# Nanobody design against a DUF2384 domain-containing protein

The target was a DUF2384 domain-containing protein from Pseudomonadota.

Target sequence: MNYKRIFLAGPLERIRMVKEGLPAAQAKQIIADLDMPINTAGWLVHVPVSTFNRKVKNSEVLAPDVSERFLGLAKLIGQVQAMVEESGNPEGFNAKLWTARWLNEPLPAFGGAAPVELMDTMEGQALVSTTLARMQSGAYA

Starting nanobody, numbered sequentially along the chain: QVQLVESGGGLVQAGGSLRLSCAASGSIFRNGVVGWYRQAPGKQRELVAAIAGIGLKLYADSVKGRFTLSRDNAKNTVYLQMNSLKPEDTAVYYCNVFAKGDYWGQGTQVTVSS

All structures and binding effects described here were computed, not measured.

## Candidate 1

Introducing N to A at position 96 and D to A at position 102 into the binder decreased its predicted affinity. Both CDR3 residues had engaged target R101, N96 through a hydrogen bond and D102 through a salt bridge. Alanine can form neither, which may explain why the variant could not be placed reliably. The starting design was kept.

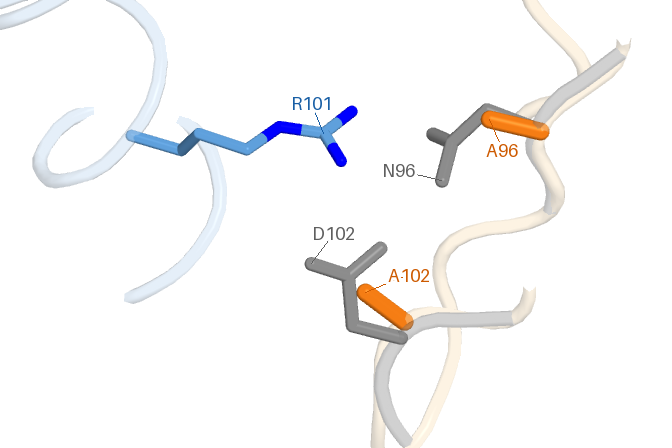
N to A at 96 and D to A at 102, overlaid on the earlier pose near target R101, with old side chains gray, new ones orange and target residues blue. Dashes in these pictures mark polar contacts in a single prediction; the text follows the consensus of the predictions, so the two can differ.

## Candidate 2

Against the best design so far, K to Y at position 57 with L to T at position 58 likely lost on binding. In CDR2, K57 had only grazed target M135 to G138, while L58 had rested against target W98, M135 and Q136. The variant's pose was uncertain. A shorter, more polar threonine may have covered that largely hydrophobic patch poorly, though the tyrosine could also have contributed.

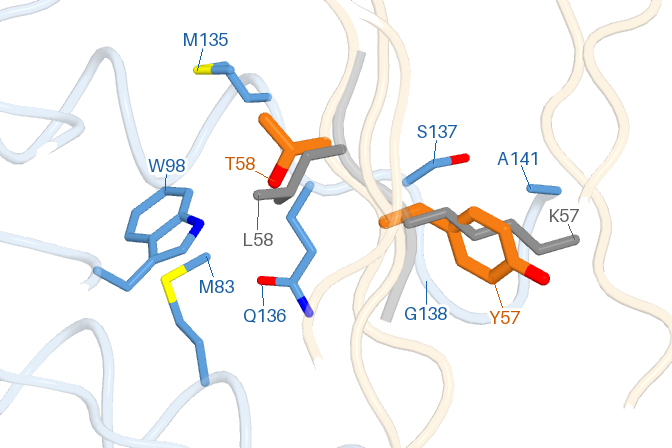
K to Y at 57 and L to T at 58, overlaid on the earlier pose near target W98, M135 and Q136.

## Candidate 3

For K to T at position 57 with F to P at position 98, the predicted binding outlook was negative. Binder F98, in CDR3, had lain against target L97, W98 and R101, whereas K57 was peripheral. No dependable pose emerged. Proline removes the aromatic ring and constrains the backbone, making it the likelier cause.

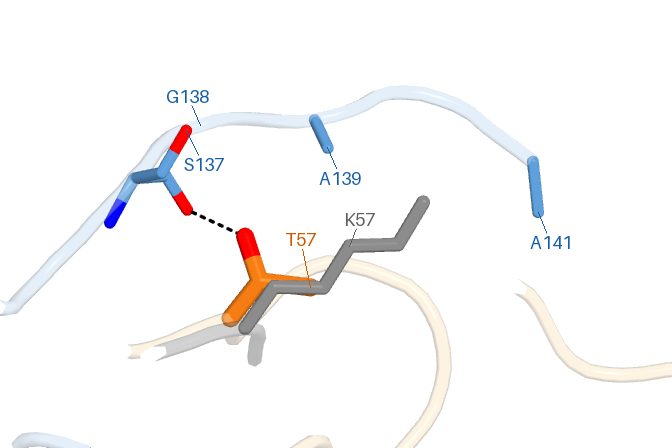
K to T at 57, with target S137, G138, A139 and A141.

## Candidate 4

With A to P at position 52 and I to A at position 54, predicted affinity improved greatly over the best design so far. Binder A52 had hardly reached target V84 and S87, but P52 sat against the rings of target F93 and W98. Binder A54 gave up the backbone hydrogen bond that I54 had made with target S87 and settled against V84 and G88. Proline's compact nonpolar ring plausibly suited the aromatic surface, while the smaller alanine may have let CDR2 reseat. Both mutations were carried forward.

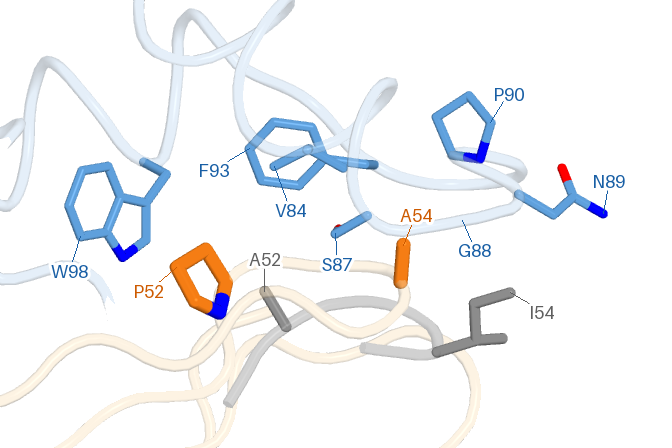
A to P at 52 and I to A at 54, with the old binder overlaid on the new pose near target V84, G88, F93 and W98.

## Candidate 5

In the variant with P to I at position 52 and F to Y at position 98, the binder's modelled hold on the target was much weaker. Binder I52 still met target F93 and W98 and added V84, and binder Y98 kept target L97 and R101. These contacts did not explain the loss. Neither mutation was kept.

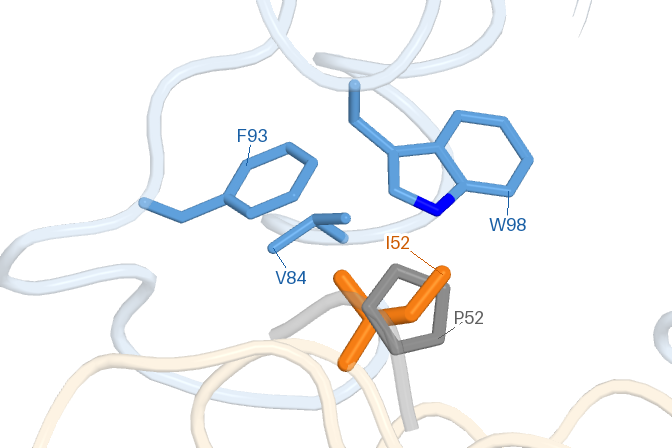
P to I at 52, with target V84, F93 and W98.

## Candidate 6

The predicted outcome of L to N at position 56 with D to Y at position 102 was a large loss of engagement. Binder L56 had nestled against target M83, V84 and Q136, with a backbone hydrogen bond to S87. Asparagine put a polar amide at this mostly nonpolar site, and tyrosine removed the charge that paired with target R101. Either could account for the lack of a reliable pose.

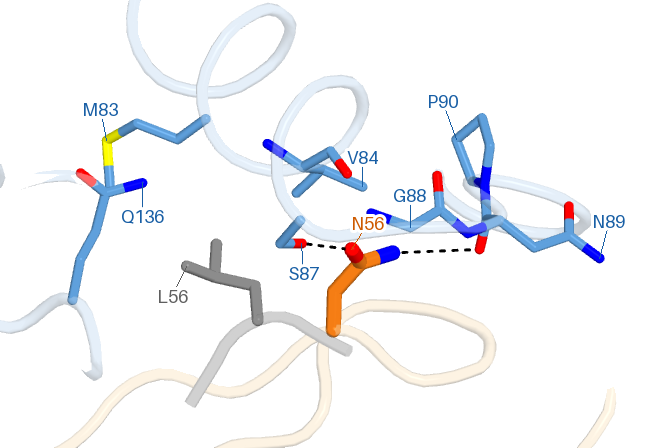
L to N at 56, with target M83, V84, S87 and Q136.

## Candidate 7

Introducing V to T at position 33, P to A at position 52 and G to S at position 55 increased predicted affinity. In CDR1, T33 retained valine's contact with target W98 and added a hydrogen bond to it, offering a hydroxyl in a similar shape. Binder G55 had bonded to target S87 through its own backbone, and S55 now hydrogen-bonded to the S87 backbone. Binder A52 kept target F93 but lost W98, while A54 gained target N89. The hydroxyls may have outweighed the lost packing, but no mutation was isolated. All three were carried forward.

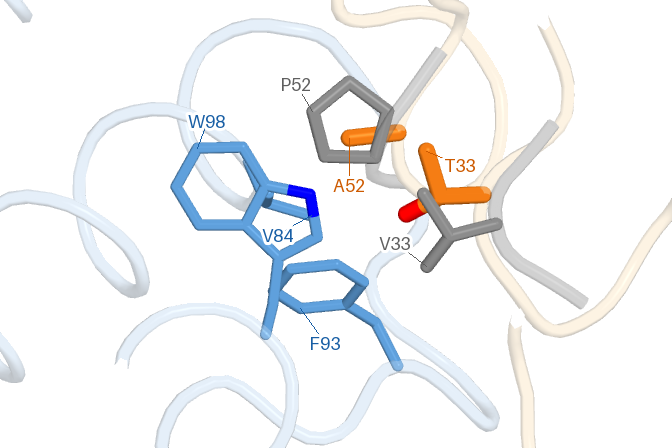
V to T at 33 and P to A at 52, with target V84, F93 and W98.

## Candidate 8

Against the best design so far, T to N at position 33, S to I at position 55 and Y to L at position 59 together likely lost on binding. Binder N33 touched target W98 without the hydrogen bond, and I55 leaned on target S87 and G88 in place of serine's bond. Binder L59 preserved the backbone bond to target M135 and the contact with S137. Elsewhere, binder A52 gained target W98, but A54 lost N89 and L56 lost its backbone bond to S87. The missing hydrogen bonds offered a plausible explanation.

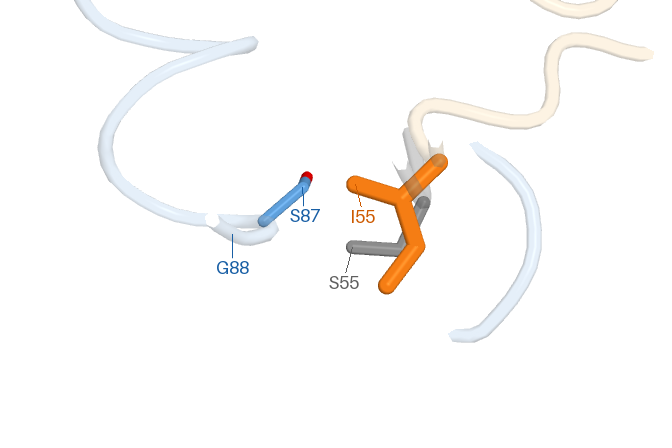
S to I at 55, with target S87 and G88.

## Candidate 9

For A to W at position 52 with D to G at position 102, the predicted binding outlook was strongly negative. Tryptophan may have been too large for the space beside target F93 that alanine had occupied, and glycine removed the salt bridge to target R101. The modelled complex was too uncertain to distinguish these effects.

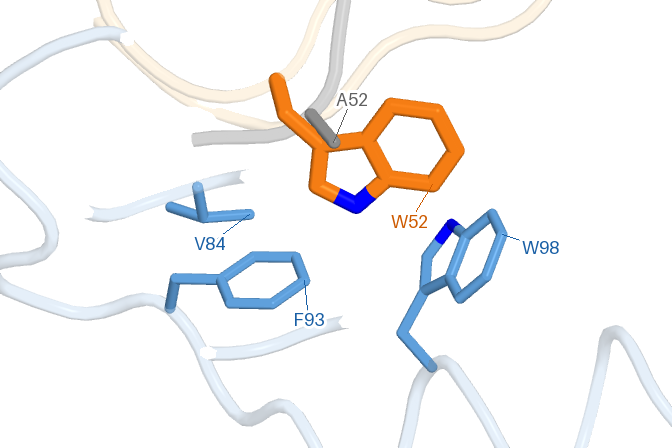
A to W at 52, overlaid on the earlier pose near target V84, F93 and W98.

## Candidate 10

With T to P at position 33 and G to A at position 53, predicted affinity diminished sharply, and the binder had no trustworthy placement. Proline lacked the hydroxyl with which T33 could bond to target W98. Binder G53 had only brushed target V84 and F93, but glycine may have allowed a CDR2 turn that even a methyl group would hinder.

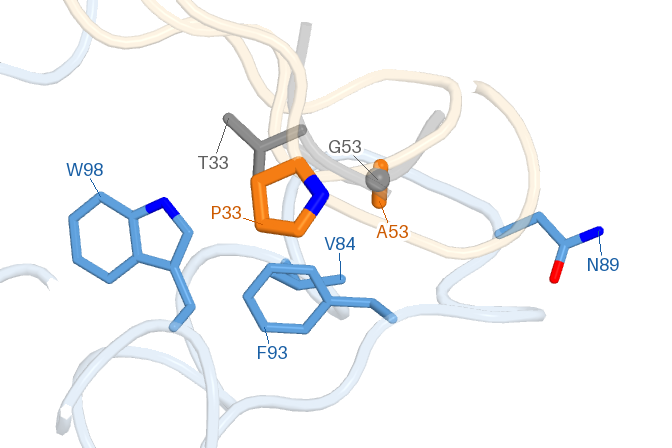
T to P at 33 and G to A at 53, with target V84, N89, F93 and W98.

## Candidate 11

In the variant with T to V at position 33, S to G at position 55 and K to L at position 57, the modelled hold on the target was weaker. Binder V33 touched target F93 and W98 but made no hydrogen bond, and G55 lost the bond to target S87. Binder L57 kept lysine's backbone bond to target S137 and added A139 and A141. Binder A54 also gained target G88, and binder F98 gained target W98. The extra packing apparently did not make up for the two hydroxyls, although L57 itself may have carried a cost.

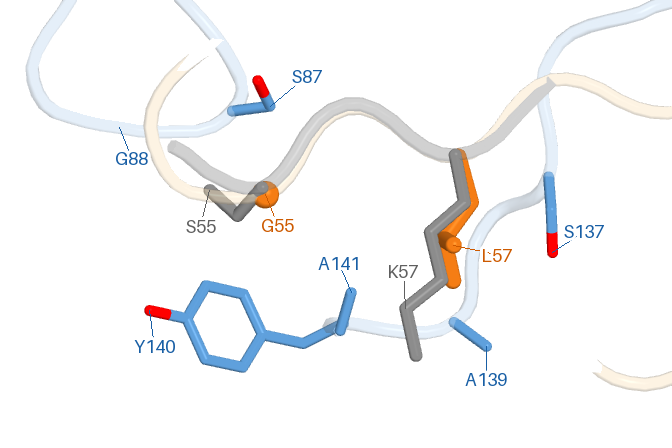
S to G at 55 and K to L at 57, with target S87, S137, A139 and A141.

## Candidate 12

The predicted outcome of G to F at position 53 with Y to M at position 59 was a large loss, with no credible pose. Binder Y59 had touched target S137 and bonded to M135 through its backbone, which methionine could in principle also do. Suspicion therefore fell more on phenylalanine, a bulky replacement for the glycine beside target V84 and F93.

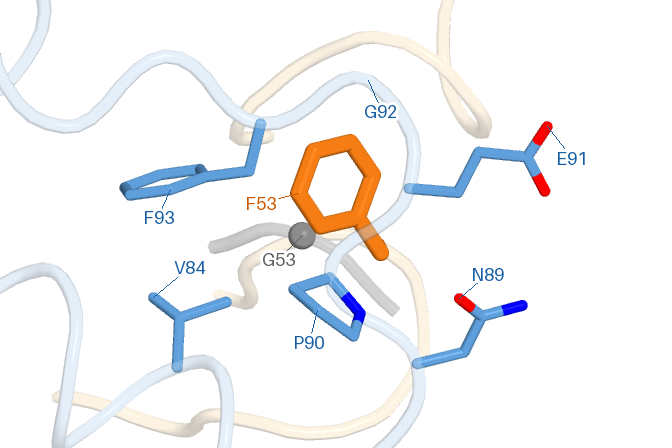
G to F at 53, with target V84 and N89 to F93.

## Candidate 13

Introducing S to F at position 55 and A to I at position 99 greatly decreased predicted affinity. Binder F55 lay against target S87 and G88 but gave up serine's hydrogen bond. In CDR3, I99 remained as marginal to target L97 as alanine had been. As with isoleucine at 55, nonpolar bulk seemed a poor substitute for a bond to the target backbone.

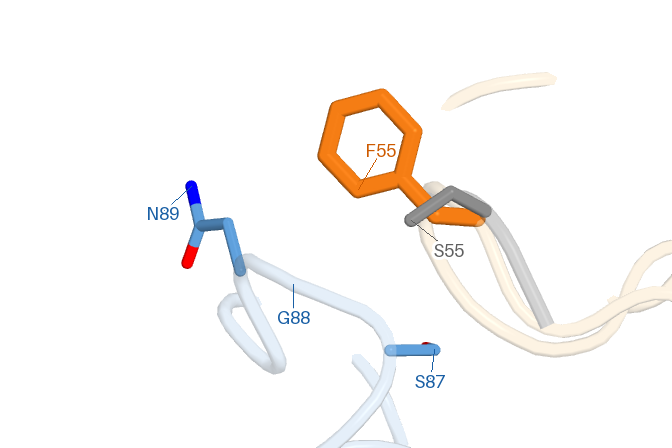
S to F at 55, with target S87, G88 and N89.

## Candidate 14

Against the best design so far, L to I at position 56, F to W at position 98 and A to I at position 99 likely lost heavily on binding, and the pose was unresolved. Binder L56 had fitted against target M83, V84, S87 and Q136, binder F98 had met L97 and R101, and A99 had skimmed L97. All the replacements were hydrophobic, so altered branching or added bulk may have been responsible.

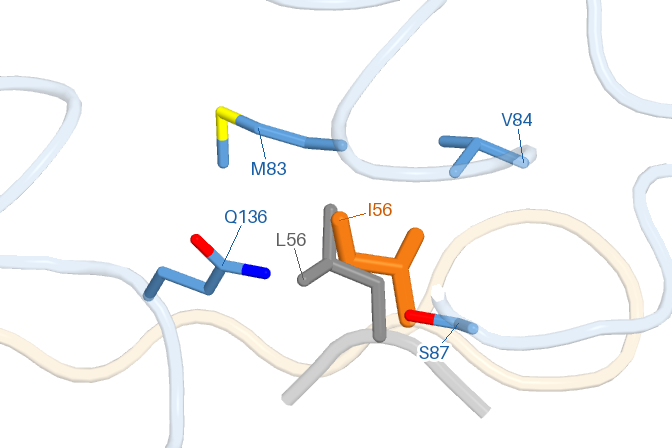
L to I at 56, with target M83, V84, S87 and Q136.

## Candidate 15

For G to A at position 53 with D to Y at position 102, the predicted binding outlook was strongly negative. The pair added a methyl group near target V84 and F93 and removed the acidic partner of target R101. The binder could not be positioned with confidence. Each mutation had appeared in an earlier losing candidate, but neither was tested alone.

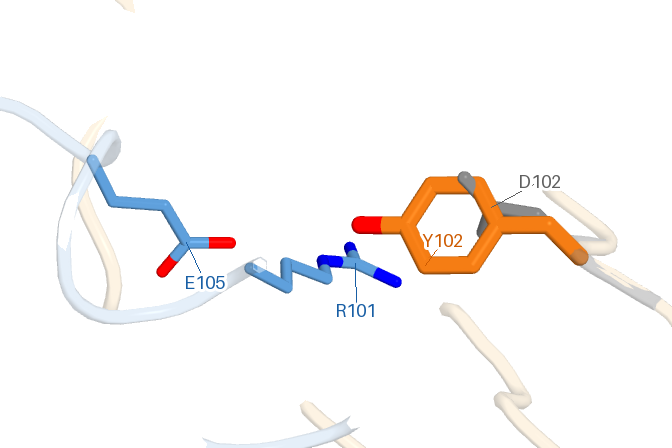
D to Y at 102, overlaid on the earlier pose near target R101 and E105.

## Candidate 16

With A to P at position 52 and A to G at position 99, predicted affinity improved over the best design so far. Binder P52 reached both target F93 and W98, where alanine had met only F93, now with T33 and S55 also in place. Binder G99, like A99, scarcely touched target L97. The added aromatic contact was the visible gain, though glycine might have helped by relaxing CDR3. Both mutations were carried forward.

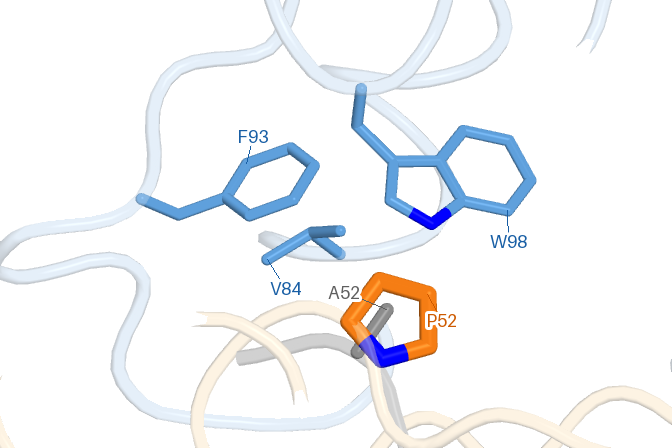
A to P at 52, with target V84, F93 and W98.

## Candidate 17

In the variant with G to E at position 53, L to P at position 56 and G to Y at position 99, the modelled hold on the target was much weaker. Glutamate introduced charge and bulk near target V84 and F93. Proline removed the leucine that had covered target M83, V84, S87 and Q136, and tyrosine enlarged a position that had hardly met target L97. With no reliable pose, the effects could not be separated.

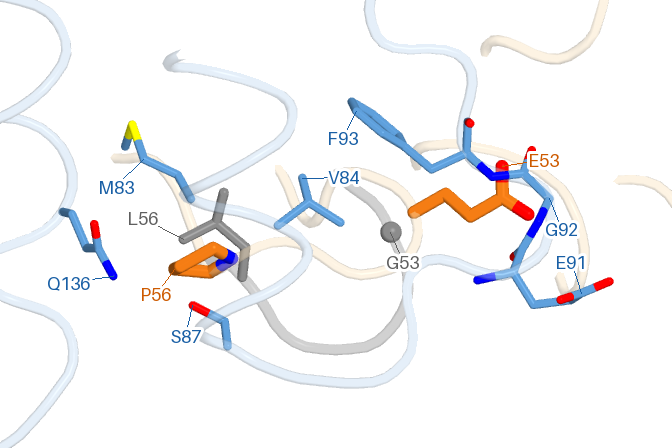
G to E at 53 and L to P at 56, overlaid on the earlier pose near target M83, V84, S87 and F93.

## Final design

Candidate 16 was the best overall, with a confidently modelled interface and far better predicted binding than the start. It carried V to T at position 33, A to P at 52, I to A at 54, G to S at 55 and A to G at 99.

Final sequence: QVQLVESGGGLVQAGGSLRLSCAASGSIFRNGTVGWYRQAPGKQRELVAAIPGASLKLYADSVKGRFTLSRDNAKNTVYLQMNSLKPEDTAVYYCNVFGKGDYWGQGTQVTVSS

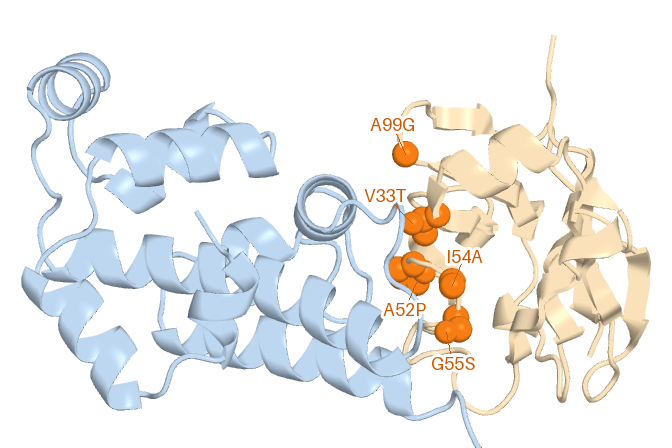
The final complex, with the target pale blue, the binder pale orange and side chains that differ from the start as orange spheres.

## What this target wants from a binder

The predictions favored compact side chains against target F93 and W98, namely P52 and T33, although threonine's hydrogen bond was absent from the final model. Near target S87 to N89, they favored a small A54 and a hydrogen-bonding S55. Binder L56 covered target M83 and V84, and L58 covered W98 and M135. Target R101 was held by binder D102's charge, N96's hydrogen bond and F98's ring.

Positions never mutated also contributed: binder Y37 bonded to target R101 and E105, Q44 and E46 met P106 and P108, and K64 bonded to the R134 backbone. Binder Y59 paired with target M135 through its backbone.

The predictions argued against bulk at binder positions 52, 55 and 99, and against replacing G53, L56, F98 or D102. Because mutations were always tested in combination, these preferences remain inferences.